# Designing a nanobody against a Micromonospora DivIVA domain-containing protein

Target, a DivIVA domain-containing protein from Micromonospora (possibly a single domain of it): MPVDALPNFTIVLRGYDPAQVDAVVRRAAEARVSTDPAQRSAVLSELSNTRLLVKFRGYDRSQVDDYLRQVTNLLR

Starting nanobody (VHH): QVQLQESGGGLVQAGGSLRLSCAASGRTFGVTDMAWFRQTPGKEREFVAAIDLSSGSTLYADSVKGRLTISRGNAKNTVSLQMNVLKPDDTAVYYCAAIGSDGYDDVDYWGQGTQVTVSS

Here is the predicted structure of the unmutated complex.
């Protein structure tokens, strides 16, 4: 992984569900190092359709949004 | 269907300590988080601290970090707020709050509140 291995999101009030974010981030990280074009395409489709639940306590939404935008650009 | 009972409020001198407790009863099955908020007259309720009842993970408002500590109590669905080095600015009605699994990003249940008064 060329930039920080995995993101370290801050817990805040009214953030994204950590379980949903963790799952998406893991699949995106796997796609970044994959040689399988189908896997990269599937994750790009998932990222474009992702709807993350906001919980009382969760990951900072700006941090998550920024990361997912960056990863989407890298996978294109 | 969830009732919250606060206790432990009162009058304390600046620099002193106070411990608040809150117990949730009733249909508590879905309660995932408990929290403390506070309110002074003429202002909206202000977040103080929260805890995930399952993991024990906490979150604090910046204004109270290092002075106030939320923890799970001995009984199920009970939390406490240890308040140290109290300042007159900490004077408020303190409300216990409970958040359900379906509550999303908002408080589902509120307690009646307990008055904390910090004299200079």
């Amino acid at each position: 992984m060329p930039v920080d291995a995995l993101p370290n999101f801050t817990i805040v009030l009214r953030g994204y569900d950590p379980a949903q974010v963790d799952a998406v981030v893991r699949r995106a990280a796997e796609a970044r190092v994959s040689t399988d074009p189908a896997q990269r395409s599937a994750v790009l489709s998932e990222l474009s359709n992702t709807r993350l639940l906001v919980k009382f306590r969760g990951y900072d939404r700006s941090q998550v949004d920024d990361y997912l935008r960056q990863v989407t650009n890298l996978l294109r | 269907q969830v009732q919250l009972q606060e206790s432990g409020g009162g009058l304390v001198q600046a620099g002193g300590s106070l411990r608040l407790s809150c117990a949730a009863s009733g249909r508590t099955f879905g309660v995932t988080d408990m929290a403390w908020f506070r309110q002074t007259p003429g202002k909206e309720r202000e977040f103080v601290a929260a805890i995930d009842l399952s993991s024990g993970s906490t979150l604090y408002a910046d204004s109270v970090k290092g002075r106030l500590t939320i923890s799970r109590g001995n009984a199920k669905n009970t939390v406490s707020l240890q308040m140290n080095v109290l300042k007159p600015d900490d004077t408020a009605v303190y409300y216990c709050a409970a958040i359900g699994s379906d509550g999303y990003d908002d408080v589902d249940y509120w307690g009646q509140g307990t008055q904390v008064t910090v004299s200079s």

The site comprised target residues Val12 to Arg14 and Leu53 to Arg57, a mix of hydrophobic and basic side chains in strands and loops. In the starting nanobody, Asp33, Ala35, Phe37, Ala50 and Ile99 surrounded target Phe56, while Phe47 and Leu59 lay against target Leu13. Binder Asp33 and Asp106 formed salt bridges with target Arg57 and Arg14, respectively.

Every structure and binding outcome here was computed, and none was measured. Residues are numbered sequentially along each chain, without an antibody numbering scheme.

## 1. D105H

Asp105, in the binder's CDR3, had packed against target Arg14, Val54 and Lys55 and made a backbone hydrogen bond to Arg14. The predicted affinity conferred by D105H exceeded that of the starting design.

His105 only grazed target Arg51, and the nanobody settled into a different pose. Binder Thr32 gained a hydrogen bond to target Lys55, while Asp33 packed against that lysine and hydrogen-bonded to the Phe56 backbone. Binder Ser57 lost its hydrogen bond to target Arg57. The benefit probably came from this repositioning, since histidine itself touched so little. This variant became the running best.

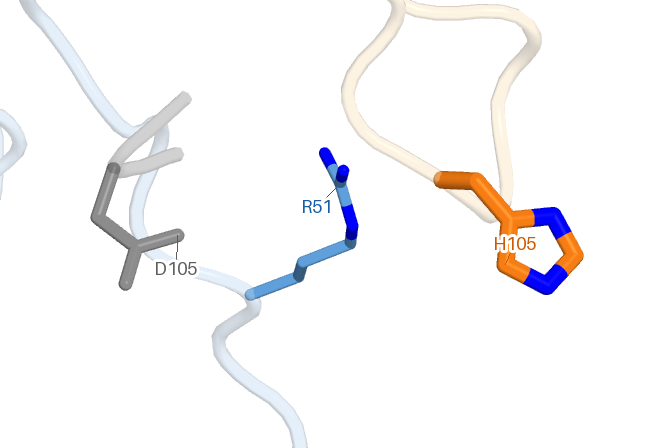
D105H near target Arg51, with the old binder superposed on the new pose, the old side chain gray, the new one orange and target residues blue. Only one of the repeated predictions is pictured each time, with dashes for its possible hydrogen bonds; only those that persist from model to model count as bonds in the text.

## 2. A98M and G103K

Both binder positions lay in CDR3, where Ala98 had brushed target Phe56 and Gly103 had brushed Arg51. Judged against the running best, the pair conferred greatly diminished predicted binding.

No reliable pose emerged. Methionine may have crowded the base of the loop, or lysine may have been repelled by the basic site, but the effects could not be separated.

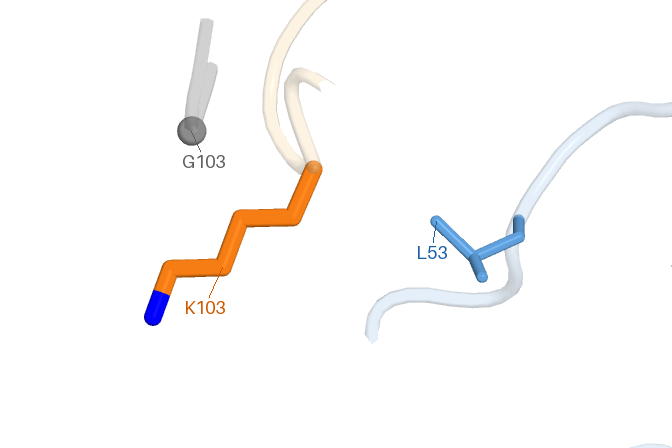
G103K beside target Leu53.

## 3. T58P

Thr58, in the binder's CDR2, had made only slight contact with target Arg57. The predicted effect of T58P on binding was negative.

Proline kept that slight contact, but the pose moved. Binder Asp33 regained its salt bridge to target Arg57, while the CDR1 contacts with Lys55 and the Phe56 backbone disappeared. Proline restricts the backbone and lacks an amide hydrogen, which may have disturbed CDR2 enough to undo the arrangement from step 1.

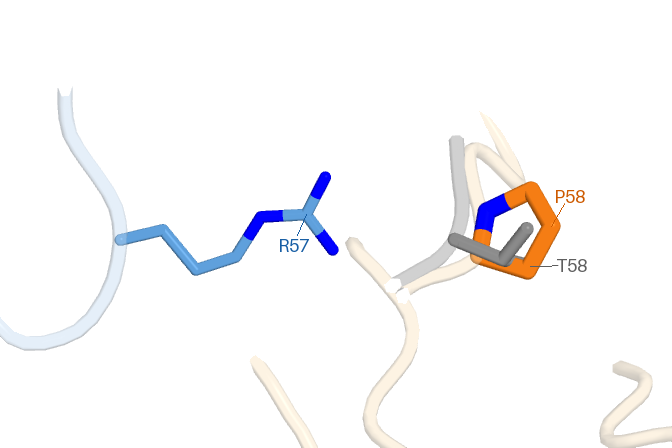
T58P near target Arg57, with the old binder superposed on the new pose.

## 4. I99V

Ile99, in the binder's CDR3, had packed against target Val54, Lys55 and Phe56. I99V was predicted to be unfavorable for binding.

Valine, shorter by one carbon, reached only Phe56. Binder Ser101 also lost its hydrogen bond to target Arg51, although Leu59 picked up target Val12. In this background, the reduced hydrophobic coverage was a plausible cost.

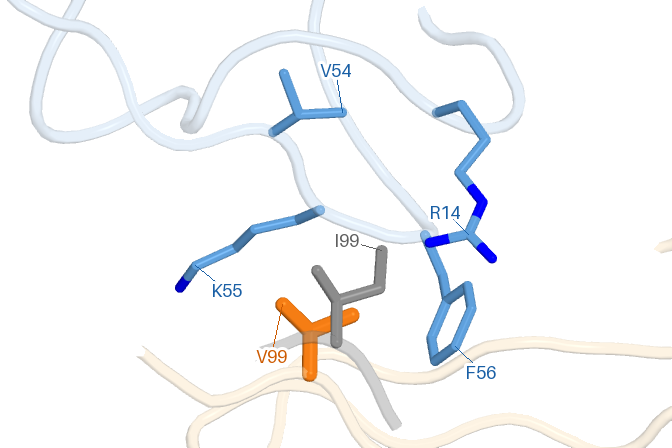
I99V with target Arg14, Val54, Lys55 and Phe56.

## 5. H105E

Binder His105 had sat at the margin of the interface, just touching target Arg51. The predicted affinity conferred by H105E trailed that of the running best.

Glutamate packed against target Arg14, Val54 and Lys55, as the original aspartate had. The pose shifted, restoring the starting interactions with target Arg57 and giving up the CDR1 contacts gained in step 1. Both acids thus seemed to draw CDR3 toward the basic patch at the expense of a better overall fit.

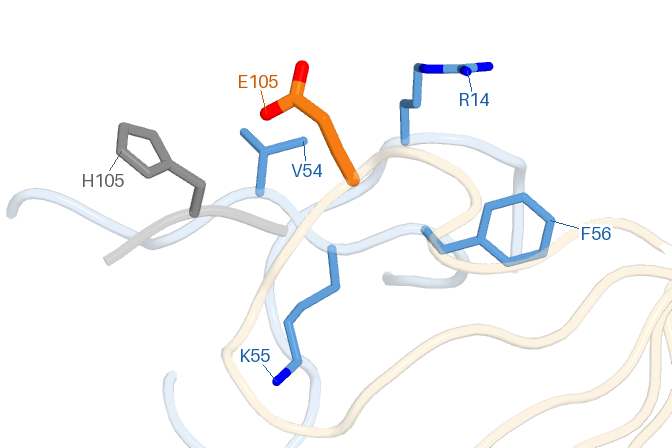
H105E with target Arg14, Val54, Lys55 and Phe56, the old binder superposed on the new pose.

## 6. D52R

Asp52, in the binder's CDR2, had formed a salt bridge with target Lys55. Judged against the running best, D52R was predicted to weaken binding sharply.

The variant could not be placed on the target with confidence. Reversing the charge removed the lysine's partner and probably put a long, positive side chain into an already positive region.

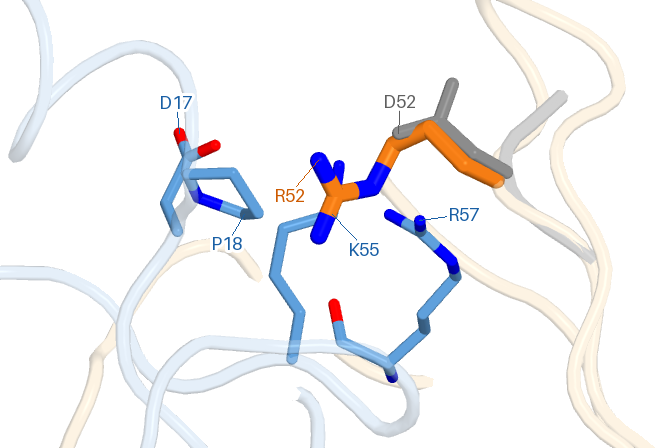
D52R superposed on the earlier pose, with target Asp17, Pro18, Lys55 and Arg57.

## 7. D52G and T58Y

In the binder's CDR2, Asp52 had paired with target Lys55, and Thr58 had lightly touched Arg57. The modelled effect of the two substitutions on binding was negative.

Gly52 and Tyr58 each only skimmed target Arg57. The pose changed, and CDR1 again exchanged its contacts with Lys55 and the Phe56 backbone for a salt bridge to Arg57. Loss of the acid at position 52 was a likely cause, consistent with step 6, though tyrosine may have contributed.

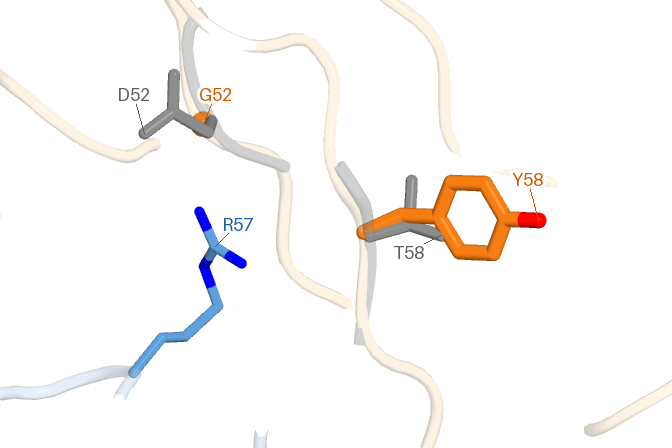
D52G and T58Y near target Arg57, with the old binder superposed on the new pose.

## 8. A35G, S101K and G103F

Ala35, in the binder's CDR1, had packed against target Phe56. In CDR3, Ser101 had hydrogen-bonded to target Arg51, which Gly103 grazed. The combination was predicted to be highly unfavorable for binding.

Gly35 retained little contact with Phe56, Lys101 lay against target Leu53, and Phe103 made a backbone hydrogen bond to Arg51. Binder Asp33 gained a salt bridge to target Lys55 but lost its hydrogen bond to the Arg57 backbone, and Thr32 lost its bond to Lys55. Looser packing around Phe56 and an added positive charge were both possible causes.

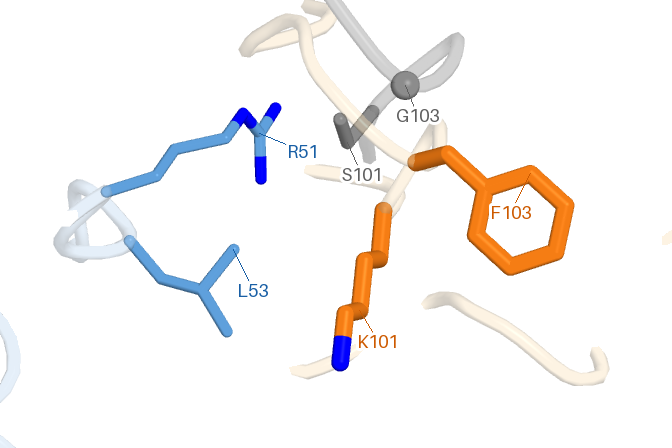
S101K and G103F with target Arg51 and Leu53.

## 9. A35L, G103M and Y104R

Binder Ala35 had supported target Phe56, while Gly103 and Tyr104 had been in marginal contact with Arg51. The computed affinity conferred by these substitutions fell far below that of the running best.

No dependable complex was obtained. Leucine may have taken space needed by Phe56, methionine may have restricted the loop, and arginine added positive charge near Arg51. None could be singled out.

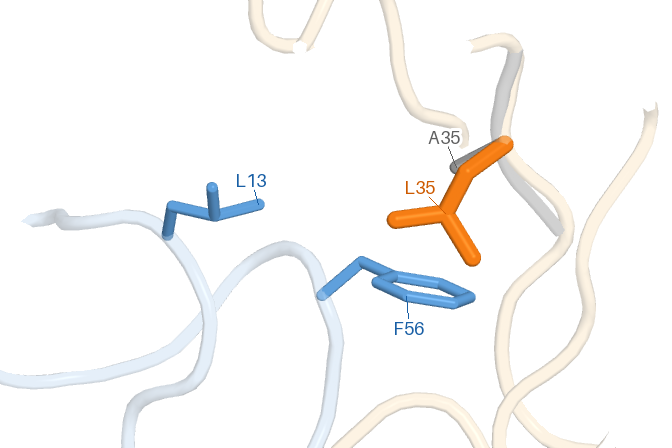
A35L superposed on the earlier pose, with target Leu13 and Phe56.

## 10. A50L and G103V

Ala50, in the binder's CDR2, had lightly touched target Phe56, and Gly103 had done the same with Arg51. Judged against the running best, the pair conferred much poorer predicted binding.

The binding pose was left unresolved. Leucine may have crowded Phe56, and valine may not have suited a backbone shape available to glycine. Every variant that replaced Gly103 fared badly, but each also carried other substitutions.

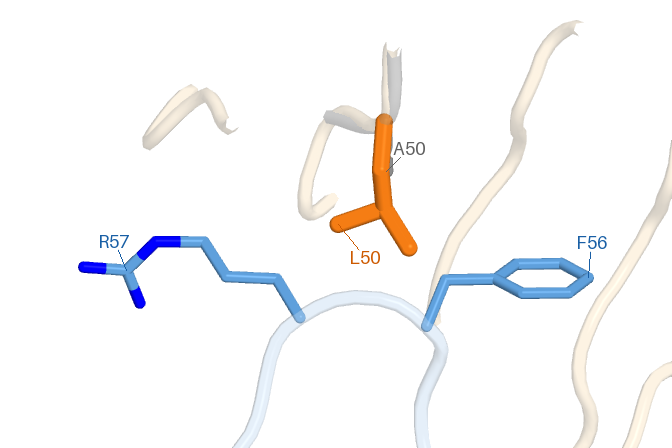
A50L superposed on the earlier pose, with target Phe56 and Arg57.

## 11. S57D, I99V and V107R

Binder Ser57 had packed against target Arg57, and Ile99 against Val54, Lys55 and Phe56. Val107, in CDR3, had no persistent target contact. The predicted effect of the three substitutions on binding was positive.

Asp57 stayed against target Arg57, Val99 touched only Phe56, and Arg107 made no lasting contact. Binder Asp106 traded packing on target Val54 for a hydrogen bond to its backbone, Leu59 reached Val12, and Asp52 came near the like-charged target Asp17.

Because I99V alone had been unfavorable, the gain presumably depended on one or both of its companions. An acid beside target Arg57 offered a plausible attraction, although no salt bridge appeared. All three were carried forward in the running best.

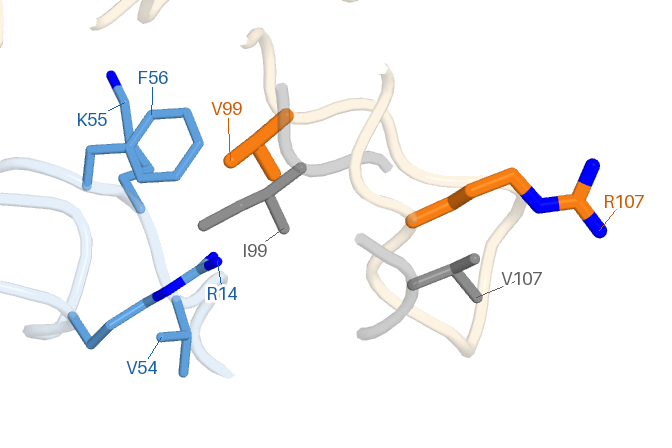
I99V and V107R with target Arg14, Val54, Lys55 and Phe56.

## 12. A35V

Binder Ala35 had remained packed against target Phe56. A35V was predicted to be strongly unfavorable for binding.

With only this substitution, the complex no longer had a credible pose. Valine's branched side chain probably left too little room for the aromatic ring. Together with the less clear-cut glycine and leucine variants, this suggested that alanine closely matched the available space.

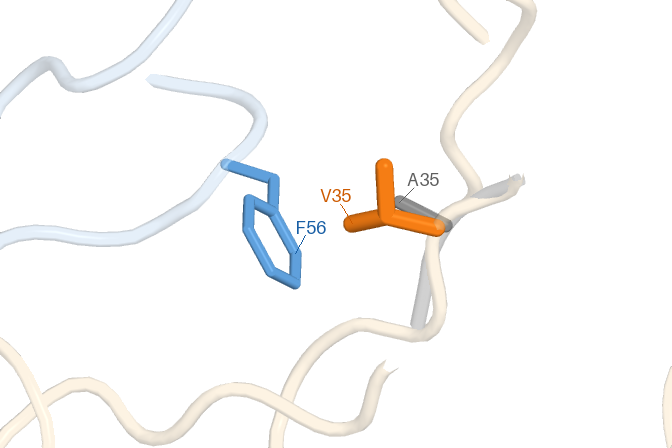
A35V superposed on the earlier pose, with target Phe56.

## 13. D33Y, A50Y and L59I

Binder Asp33 had packed against target Lys55 and Phe56 and hydrogen-bonded to the backbone of Phe56 and Arg57. Ala50 had brushed those last two residues, and Leu59 had covered Val12, Leu13 and Arg57. The predicted affinity conferred by the three substitutions trailed that of the running best by a wide margin.

No trustworthy pose was found. Losing the aspartate's hydrogen bonds while adding two large rings near Phe56 could explain this, though isoleucine's share remained unknown.

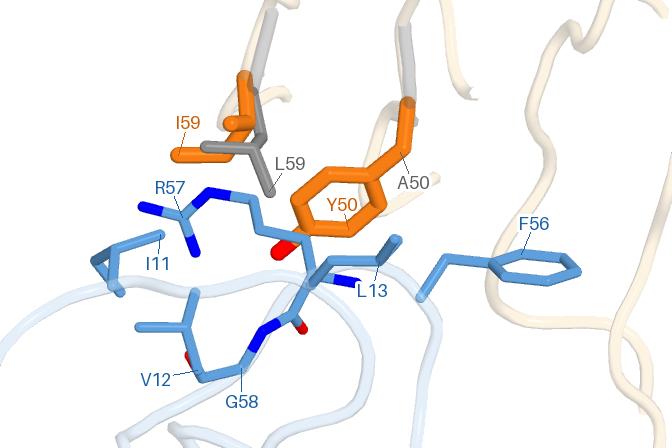
L59I and A50Y superposed on the earlier pose, with target Ile11, Val12, Leu13, Phe56 and Arg57.

## 14. T32M and D106E

Thr32, in the binder's CDR1, had hydrogen-bonded to target Lys55. Asp106, in CDR3, had packed against Leu53 and hydrogen-bonded to the Val54 backbone. Judged against the running best, the pair conferred improved predicted binding.

Both hydrogen bonds gave way to packing, with Met32 against target Leu53 and Lys55, and Glu106 against Leu53 and Val54. The longer, flexible side chains probably covered this partly hydrophobic loop better, with glutamate preserving the negative charge. Neither was tested alone, and both entered the running best.

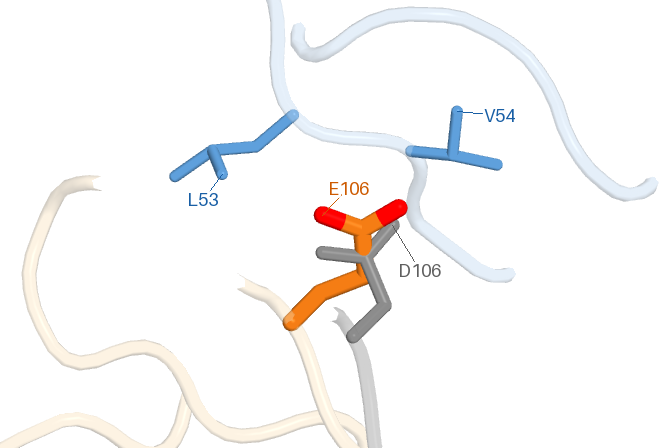
D106E with target Leu53 and Val54.

## 15. D57K and T58L

Binder Asp57 had rested against target Arg57, with which Thr58 now made a backbone hydrogen bond. The computed effect of the two substitutions on binding was severely negative.

The variant had no well-defined position on the target. Repulsion between the new lysine and target Arg57 was a likely reason, though leucine may also have disturbed the CDR2 backbone.

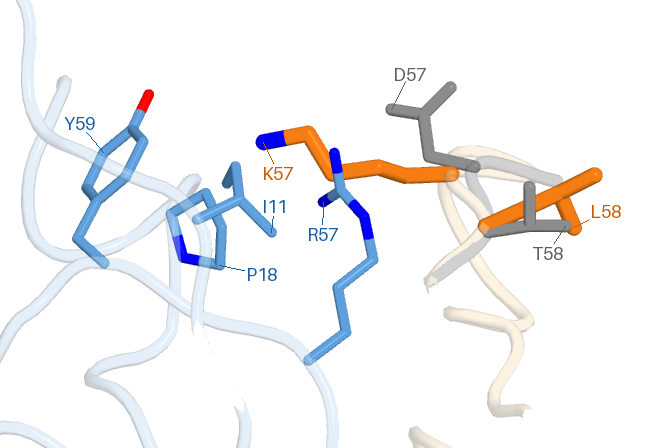
D57K and T58L superposed on the earlier pose, with target Ile11, Pro18, Arg57 and Tyr59.

## 16. A97Y

Ala97, at the base of the binder's CDR3, had packed against target Phe56. A97Y was predicted to be very unfavorable for binding.

Tyrosine met target Leu13 instead, in an altered pose. Binder Met32 lost target Leu53 and Lys55, while Asp33 left Lys55 and paired with Arg14. The large ring probably displaced Phe56 from its usual seat.

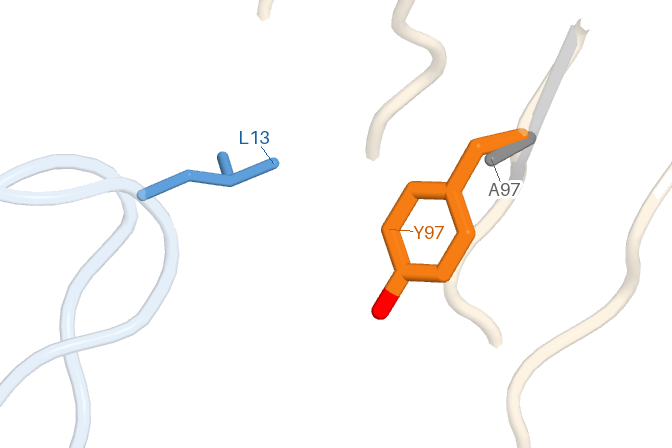
A97Y beside target Leu13, with the old binder superposed on the new pose.

## 17. M32Y

Binder Met32 had lain against target Leu53 and Lys55. The predicted affinity conferred by M32Y was far lower than that of the running best.

Tyrosine found no stable contact, and the pose shifted. Binder Asp33 lost its hydrogen bonds to the target backbone and again paired with Arg14. A broad, rigid ring apparently could not fit where the slimmer threonine and methionine had.

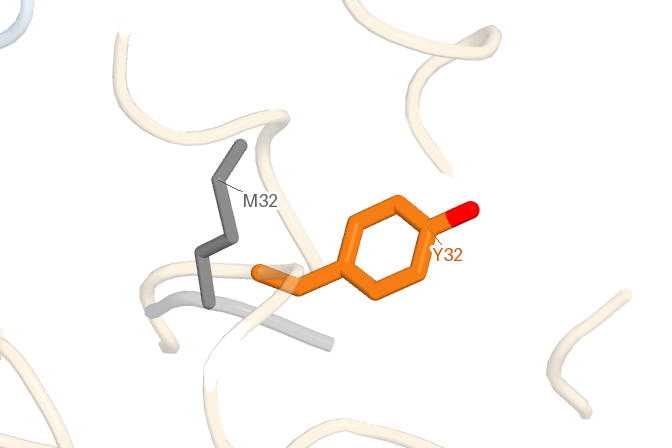
M32Y, with the old binder superposed on the new pose and no target residue close enough to be drawn.

## The final design

The best design overall came from step 14 and carried T32M, S57D, I99V, D105H, D106E and V107R. Its predicted binding was far better than that of the starting nanobody, and its interface was modelled with confidence.

Final sequence: QVQLQESGGGLVQAGGSLRLSCAASGRTFGVMDMAWFRQTPGKEREFVAAIDLSSGDTLYADSVKGRLTISRGNAKNTVSLQMNVLKPDDTAVYYCAAVGSDGYHERDYWGQGTQVTVSS

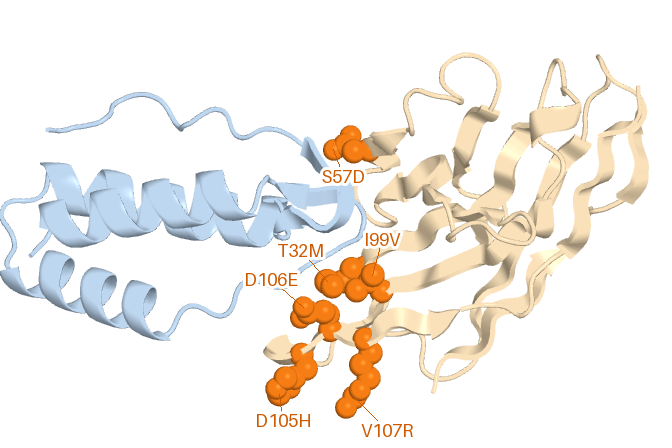
The final complex, with the target pale blue, the binder pale orange and the side chains that differ from the start as orange spheres.

## What this target wants from a binder

The predictions favored a close-fitting hydrophobic seat for target Phe56, formed by binder Ala35, Phe37, Ala97 and Val99. Enlarging either alanine alone was heavily penalized, and variants with bulk at position 50 also fared badly. Valine at 99 did well only alongside other substitutions. Binder Phe47 covered target Leu13, and Leu59 spanned Ile11 to Leu13.

Around that seat, the predictions favored well-placed acids. Binder Asp33 hydrogen-bonded to the backbone of target Phe56 and Arg57, Asp52 paired with Lys55, Asp57 lay against Arg57, and Asp108 paired with Arg14. Position 105 was the exception, where histidine outperformed both acids, apparently by allowing a better pose. The favored design also laid flexible Met32 and Glu106 along the target's Leu53 loop.

The predictions argued against positive charge at binder position 52 and probably 57, proline at 58, tyrosine at 32, and crowding around target Phe56. Gly103 also looked safest left alone, although its role was never isolated.